Designing an antibody Fv against the ferredoxin of carbazole 1,9a-dioxygenase

The target was the ferredoxin component of carbazole 1,9a-dioxygenase from Sphingomonadales: MTRHRLATLDDVPETGSKAFDVDGRSVLVCRSSAGVFAIENMCSHAYALLEGGKVKGPYIFCPLHGIRFNMRDGTPNGTLTKKPIAVYETELIGDEIYADIPND

The starting binder was an antibody Fv: VH: QVQLVQSGAEVKKPGASVKVSCKGSGYTSTKITIHWVRQAPGQRLEWIGEIDFGYGETKYNQKFKGRVTLTVDISASTAYMELSSLRSEDTAVYYCARMKMISREFLFSIWGQGTLVTVSS VL: DVVMTQSPLSLPVTPGEPASISCRSSQSPLNKYNNKNLNWYLQKPGQSPQLLIYGVSNRFSGVPDRFSGSGSGTDFTLKISRVEAEDVGVYYCMQVGPDSITFGQGTKVEIK

Predicted structure:
């Protein structure tokens, strides 16, 4: 795990998401009423990016099949998949967003 | 570095089954999807299906659904493809490959060496 | 299903000359979520496929800069600016759709 400075709050829509490239890894930073989250930018069910999916509270919805992922623990709901998405520990320092990203 | 090493060539009779193994070395994570692709003599590469190594979830090319079974043995770092009710047109080289995402793109950067399966009467 | 069609299927070349391979998809492999999943592979004689180009135009690590990819919509091209003897083999385009993966027929490049 290495801590990376990803963005400022203003770089990410207030209710929405934006992807950032961290050493070839696509990291999706999401904002909502529930806070700031950093997750992997791929649906675990299909080859579809999560960027641009609906964000509501602690949840993001895959834009392709609508699978709901909990951004706190990465777990999907429903029966289409049981595979979670990766969730990265985040920290706000001022308006700067940091996340712990695996080295491999 | 991750490598994929497949089991050796097989000769089978029509109606039999074959099970091809794909052992990974250098695996550092269970978040891996293994794909299977075949190539009959003089034919294009053809995707068979995929399996999630950590959860065992599968997707199959509809052409092979009902005859192919993909499995994993996590403790052995090994994926398996079993093809049943073999026909002569199943004669092919069978490859395993690992799907990788770089930035926003999906690709096969790592392939096994291939396993020739010959189905002859 | 997305059908990938390559042309030419056979491409004899003289070393040092350019080569161009076309790949056409029956529907755009780009989805509405901005995912450009079109790749090029080389299969040298007796070997497994090896990745050359991913995401239409990105060279994979270690691939010489004489290889380039381009395209949009349903039409894609792989170019080799100066063919070398080590470039012989069969070239495949591949698309990664949300739920399917399909390859072109292959283009056999050989020294004439």
């Amino acid at each position: 795990m290495t801590r990376h400075r990803l963005a400022t709050l203003d770089d990410v829509p207030e209710t929405g998401s934006k992807a950032f490239d961290v050493d070839g890894r696509s990291v999706l930073v999401c904002r909502s009423s529930a806070g700031v989250f950093a997750i992997e930018n791929m649906c675990s069910h299909a080859y579809a990016l999560l960027e641009g999916g609906k964000v509501k509270g602690p949840y993001i919805f895959c834009p392709l099949h609508g699978i709901r992922f909990n951004m706190r623990d990465g777990t999907p709901n429903g029966t289409l998949t049981k595979k979670p998405i990766a969730v990265y520990e985040t920290e706000l320092i001022g308006d700067e967003i940091y996340a712990d990203i695996p080295n491999d | 570095q991750v490598q994929l090493v497949q089991s050796g060539a097989e000769v089978k009779k029509p109606g039999a089954s074959v099970k091809v193994s794909c052992k990974g070395s250098g695996y550092t994570s269970t978040k891996i999807t293994i794909h299977w692709v075949r190539q009959a003599p003089g034919q294009r590469l053809e995707w068979i299906g995929e399996i999630d190594f950590g959860y065992g979830e599968t997707k199959y090319n509809q052409k092979f659904k009902g005859r192919v079974t993909l499995t994993v043995d996590i403790s052995a770092s090994t994926a398996y493809m079993e093809l049943s009710s073999l026909r002569s047109e199943d004669t092919a080289v069978y490859y395993c490959a690992r799907m990788k995402m770089i930035s926003r793109e999906f690709l096969f950067s790592i392939w096994g060496q291939g396993t020739l399966v010959t189905v002859s009467s | 299903d997305v059908v990938m069609t390559q042309s030419p299927l056979s491409l004899p070349v003289t070393p040092g000359e350019p080569a161009s391979i076309s790949c056409r998809s029956s529907q755009s492999p780009l989805n509405k979520y901005n995912n450009k999943n079109l790749n090029w592979y080389l299969q040298k004689p007796g070997q497994s496929p090896q990745l050359l180009i991913y995401g239409v135009s990105n060279r994979f690590s270690g691939v010489p800069d004489r290889f380039s990819g381009s395209g949009s919509g349903t039409d894609f091209t792989l170019k080799i600016s100066r063919v070398e003897a080590e470039d012989v083999g069969v070239y495949y385009c591949m698309q990664v759709g949300p739920d399917s993966i399909t390859f072109g027929q292959g283009t056999k490049v050989e020294i004439k």

All structures and binding effects here were predicted by computation, and none was measured. Binder residues are marked heavy or light, and numbering runs sequentially along each chain.

The site lay mostly in target loops, around N41 to G52, P63 to H65 and L80 to P84, with strand residues such as S26 and E40 alongside. In the starting model, target Y47 was surrounded by heavy H35, E50, M99 and F106 and light V96 and P98. The heavy CDR-H2 loop met target T81 to P84, while CDR-H3 reached target G24, M42, L49 and E51. Each design was compared with the reference, the best design up to that point, which at first was the starting Fv.

1. Heavy E57N/R104N was predicted to be severely damaging. In the reference, heavy E57 hydrogen-bonded to target T81 and the backbone of K82, while heavy R104 lay against target L49 and formed a salt bridge with E51. Asparagine is neutral and shorter than either residue, so it may have fallen short in both places. The design could not be placed reliably on the target, and the separate effects of the edits remained unknown.

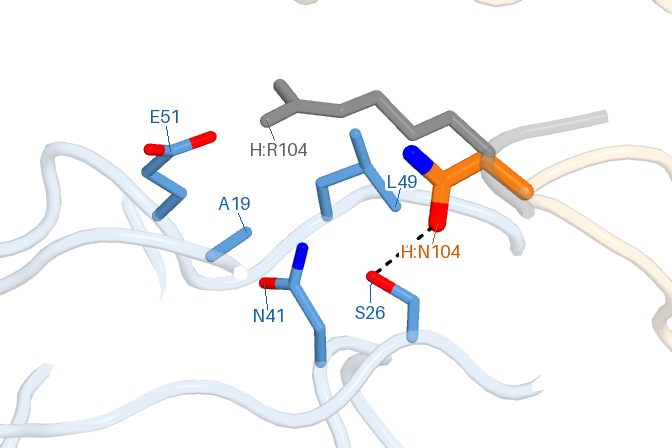
Heavy R104N is shown with the old side chain in gray, the new one in orange, and target A19, S26, N41, L49 and E51 in blue. Each close-up shows one of several predicted models, with close polar atoms joined by dashes; the text goes by what most predictions agree on, which may be fewer bonds.

2. With heavy K31I/K59T and light Y33M, the modelled interface deteriorated. Heavy K31 had formed a salt bridge with target E40, and heavy K59 had hydrogen-bonded to the backbone of target H45. Neither replacement kept a stable contact, whereas light M33 still rested on target P63 as the tyrosine had. The loss of the long, charged lysines was therefore the likelier explanation.

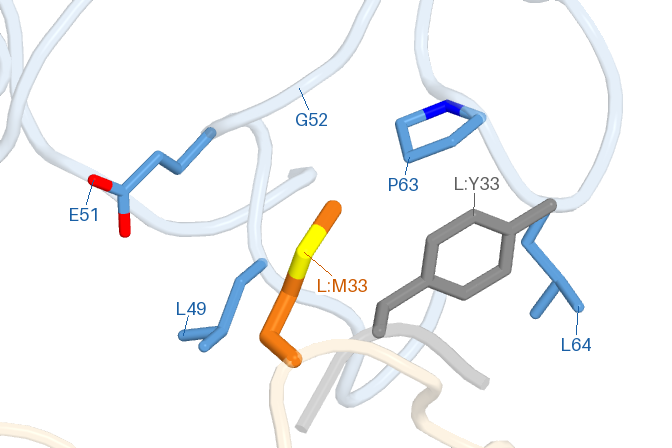
Light Y33M is shown with target L49, E51, G52, P63 and L64.

3. Heavy M101R/E105N with light N31Y was predicted to be helpful, and this design became the reference. Heavy R101 in CDR-H3 kept the methionine's contact with target M42 and added a salt bridge to target E40. Arginine suits such a spot because its stem can lie along a nonpolar neighbour while its tip pairs with an acid. Heavy 105 and light 31 had no lasting target contact before or after. Elsewhere, heavy D52 gained a salt bridge to target K83, and light N34 settled against target Y47 as heavy H35 lost its packing there. The arginine was the most plausible contributor, although it was not tested alone.

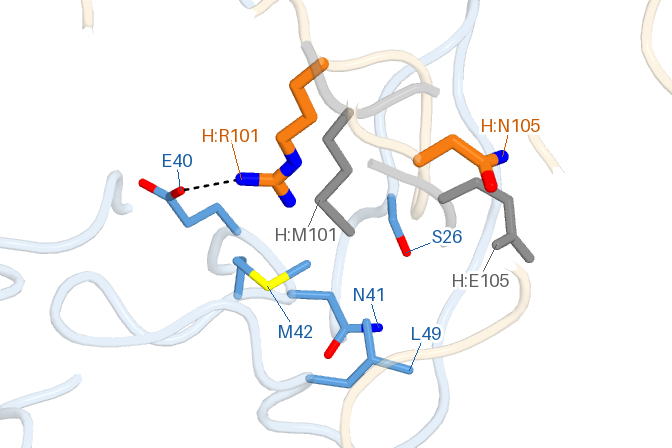
Heavy M101R/E105N is shown with target S26, E40, N41, M42 and L49.

4. The modelled interface deteriorated sharply under heavy Y55F/E57D and light K32A/D99P. Heavy Y55 had lain across target K82, K83 and P84, beside the hydrogen bonds of heavy E57. Light K32 had only grazed target L49, and light D99 target A46, L64 and H65. The heavy edits looked conservative, removing just a hydroxyl and a methylene, yet no dependable binding arrangement emerged. Aspartate may have lacked the reach of glutamate, or proline may have distorted CDR-L3.

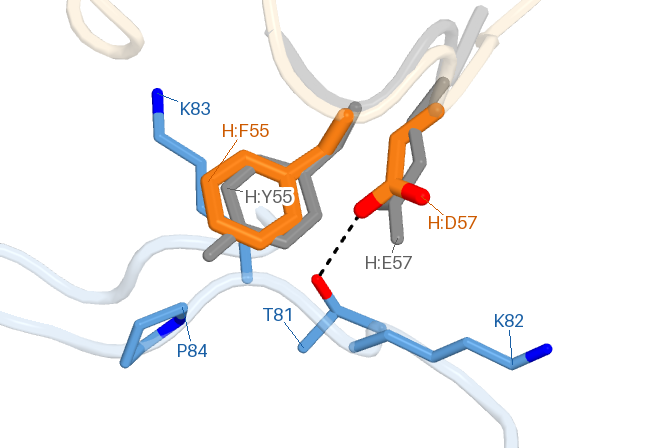
Heavy Y55F/E57D is shown with target T81, K82, K83 and P84.

5. Heavy T33F/D52S/M99I/R101N was predicted to be very harmful. Heavy N101 exchanged the arginine's contacts with target E40 and M42 for a hydrogen bond to the backbone of target N41. Heavy S52 still touched target K83 but could not pair with its charge. Heavy I99 stayed on target Y47, and heavy F33 reached target K83, where the threonine had only brushed Y47. Heavy S103 also lost its backbone hydrogen bond to target G24. New contacts, including a salt bridge from heavy E57 to target K83, apparently did not make up for the losses.

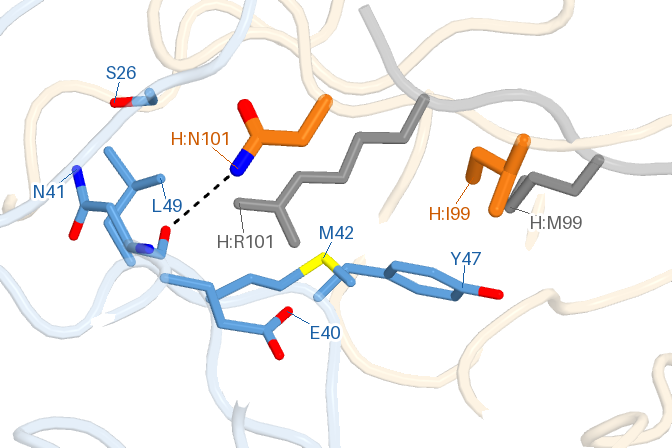
Heavy M99I/R101N is shown with target residues including E40, N41, M42 and Y47.

6. Heavy E57R/R101A with light D99A was predicted to be highly damaging. Alanine at heavy 101 removed the side chain that had served target E40 and M42, and arginine at heavy 57 reversed a charge next to target K82 and K83. Light D99 had made only glancing contact. Repulsion from the lysines and loss of the salt bridge were reasonable suspects, but the complex was too uncertain to show new contacts.

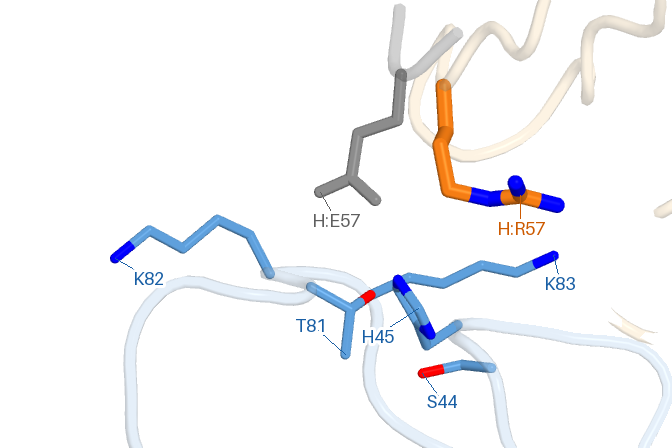
Heavy E57R is shown with target S44, H45, T81, K82 and K83.

7. Combining heavy E50Y with light N34W was predicted to be harmful. Heavy Y50 still pressed against target Y47 but lost the glutamate's hydrogen bond to it. Light N34 had touched the same tyrosine and hydrogen-bonded to its backbone, whereas tryptophan made no persistent contact. Heavy H35 regained its packing on target Y47, but the result suggested that large rings were poor substitutes for the smaller polar groups around this residue.

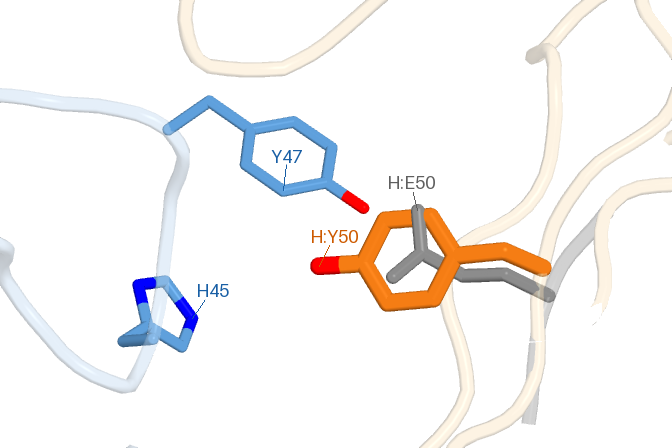
Heavy E50Y is shown with target H45 and Y47.

8. With heavy E57Y/I102L and light P98K, the modelled interface deteriorated greatly. Tyrosine removed the acid facing target T81 to K83, while heavy I102 had only skimmed target G24. Light P98 had shared a backbone hydrogen bond with target Y47. Lysine can in principle make that bond too, but it lacks the ring that may have held CDR-L3 in shape. No trustworthy placement was obtained, so these explanations could not be separated.

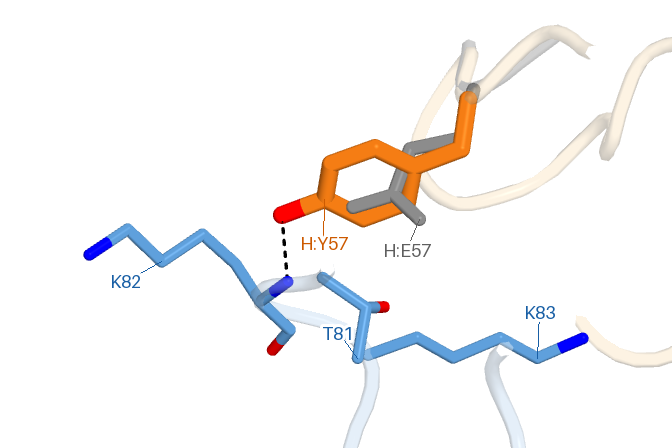
Heavy E57Y is shown with target T81, K82 and K83.

9. Heavy D52T/Y55H/S103Y/R104Y was predicted to be strongly harmful. Heavy D52 had paired with target K83, and heavy Y55 had covered target K82 to P84. In CDR-H3, heavy S103 had bonded through its backbone to target G24, and heavy R104 had met target L49 and E51. The design found no well-defined position on the target, perhaps because it lost charged partners in both loops while crowding CDR-H3 with adjacent rings.

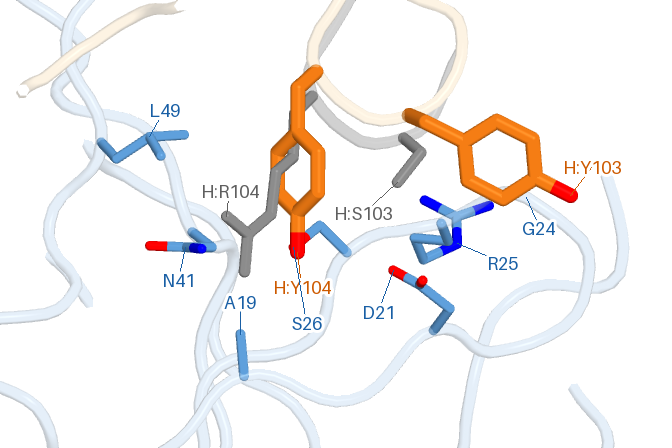
Heavy S103Y/R104Y is shown with target residues including D21, G24, R25, S26 and L49.

10. The modelled interface improved with heavy G56A and light G97L, and both edits passed into the reference. Heavy 56 made no regular contact as glycine or alanine, and light 97 only brushed target Y47 as glycine or leucine. The contacts therefore did not explain the gain. Replacing glycine restricts a backbone, so one possibility was a steadier loop beside heavy E57 or light P98.

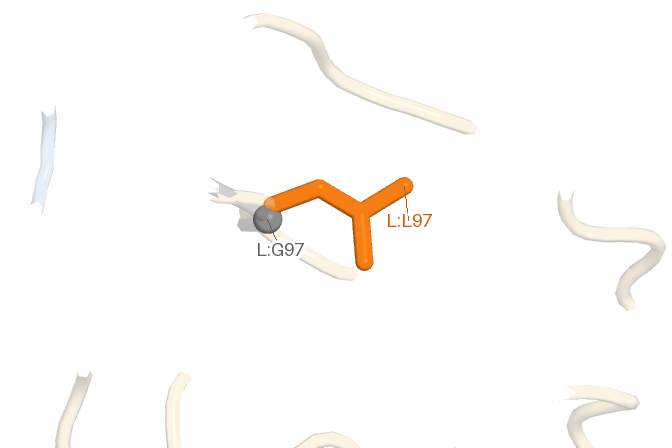
Light G97L is shown, with no target residue near enough to be drawn.

11. Heavy K59E/R101I with light Y31L was predicted to be very damaging. Heavy E59 lost the lysine's hydrogen bond to the backbone of target H45, as expected when a donor becomes an acceptor. Heavy I101 retained contact with target M42 but had no charge for E40. Light Y31 had by now come to rest on target L64, and leucine did not keep that contact. Light Y33 and N34 also lost their hydrogen bonds to the backbones of target L49 and Y47, respectively, so the disturbance extended beyond the edited positions.

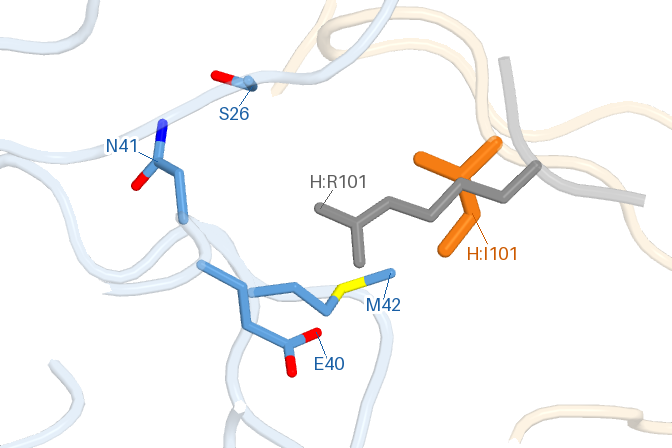
Heavy R101I is shown with target S26, E40, N41 and M42.

12. Heavy K100E/L107F with light L30P/N34S was predicted to be advantageous, and the whole set was carried forward as the reference. Heavy 100, heavy 107 and light 30 had no sustained target contact in either form. Light S34 even gave up the asparagine's packing and backbone hydrogen bond with target Y47, showing that these were dispensable in this setting. The contacts offered no reason for the improvement, which may have come from loop shape or packing within the Fv.

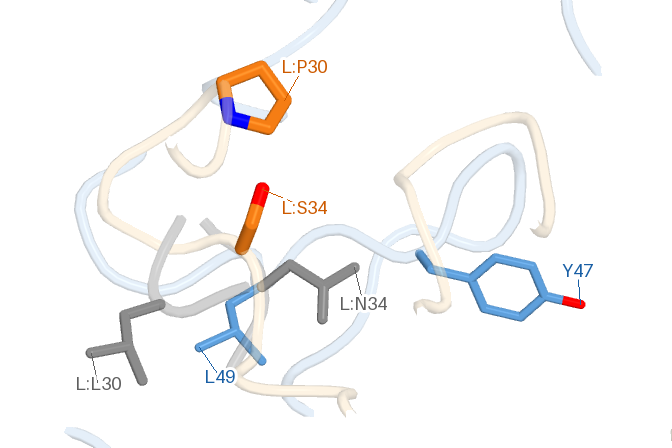
Light L30P/N34S is shown with target Y47 and L49.

13. Under heavy D52G and light N35F, the modelled interface deteriorated. In this reference heavy D52 lay against target K83, though without the earlier salt bridge, and glycine lost that contact. Light F35 reached target L49, where the asparagine had only grazed target M42 and Y47. The new nonpolar contact may have been outweighed by a looser CDR-H2, although the phenylalanine could have carried a cost of its own.

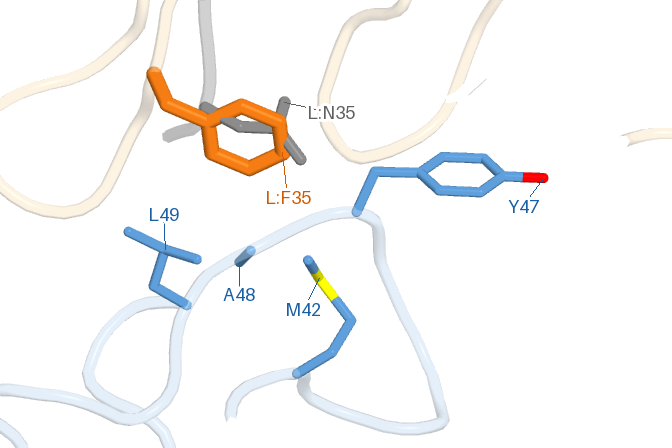
Light N35F is shown with target M42, Y47, A48 and L49.

14. Heavy K31V/Y55D/E57Y/F106Y was predicted to be severely harmful. Heavy K31 no longer held the target, so its replacement probably mattered least. The edits at heavy 55 and 57 put an acid where a ring had covered target K82 to P84, and a ring where an acid had made hydrogen bonds. Heavy F106Y added a hydroxyl to a side chain lodged against target M42 and Y47. The complex could not be modelled with confidence, as with every earlier design that replaced heavy E57.

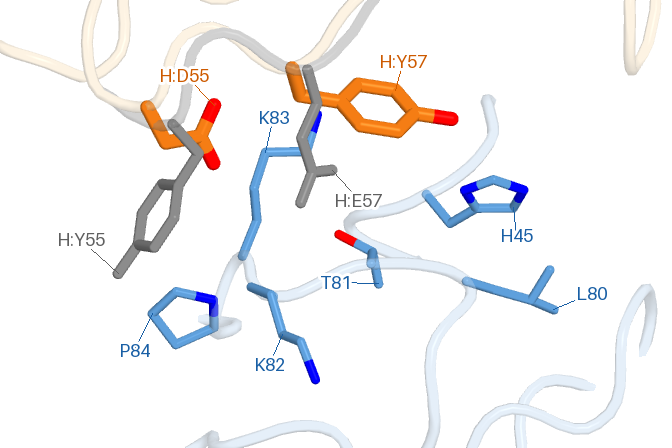
Heavy Y55D/E57Y is shown laid onto the earlier design's pose, with target H45 and L80 to P84.

15. Heavy T33I/R101F with light S34Q was predicted to be damaging. Heavy F101 spread over target S26, N41, M42 and L49 but lost the salt bridge to E40. Light Q34 restored a hydrogen bond to the backbone of target Y47, heavy I33 remained as marginal to that tyrosine as the threonine had been, and heavy I102 gained contact with target G24. That these additions did not help was consistent with the charge at heavy 101 mattering more than broader packing.

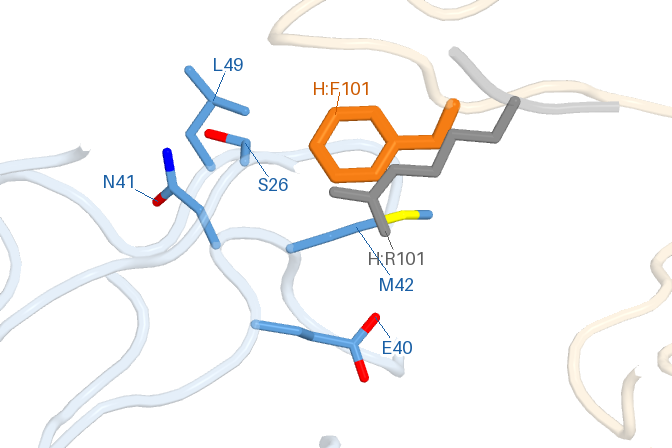
Heavy R101F is shown with target S26, E40, N41, M42 and L49.

The best design overall was design 12, which carried heavy G56A/K100E/M101R/E105N/L107F and light L30P/N31Y/N34S/G97L. Its interface was modelled with confidence and was predicted to be far better than that of the starting Fv.

Its sequence was: VH: QVQLVQSGAEVKKPGASVKVSCKGSGYTSTKITIHWVRQAPGQRLEWIGEIDFGYAETKYNQKFKGRVTLTVDISASTAYMELSSLRSEDTAVYYCARMERISRNFFFSIWGQGTLVTVSS VL: DVVMTQSPLSLPVTPGEPASISCRSSQSPPYKYSNKNLNWYLQKPGQSPQLLIYGVSNRFSGVPDRFSGSGSGTDFTLKISRVEAEDVGVYYCMQVLPDSITFGQGTKVEIK

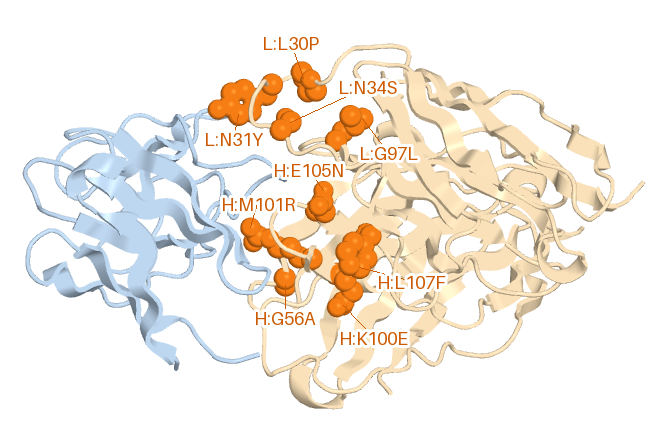
The final complex is shown with the target in pale blue, the binder in pale orange, and the side chains that differ from the start as orange spheres.

The predictions favored a binder that enclosed target Y47 with both polar and nonpolar groups. Heavy H35 and E50 supplied hydrogen bonds, heavy M99, heavy F106 and light V96 supplied nonpolar surface, and light P98 bonded backbone to backbone. Nearby, they favored a long hydrogen-bond donor, heavy K59, for the backbone of target H45. Light Y31 lay against target L64, light Y33 and heavy R104 against target L49, and the backbone of heavy S103 bonded to target G24.

At target T81 to P84, the preferred arrangement was glutamate at heavy 57, tyrosine at heavy 55 and aspartate at heavy 52. At target E40 and M42 it was arginine at heavy 101, which offered charge and packing together. Designs with methionine, asparagine, alanine, isoleucine or phenylalanine there all fared worse than their arginine counterparts. Because edits always came in groups, these preferences were inferred from recurring patterns.

The predictions argued against shortening, neutralizing or reversing the acid at heavy 57, and against trading the polar contacts of heavy 50, 59 or 101 for other chemistry. They favored keeping those contacts while varying loop positions that had little or no direct contact with the target.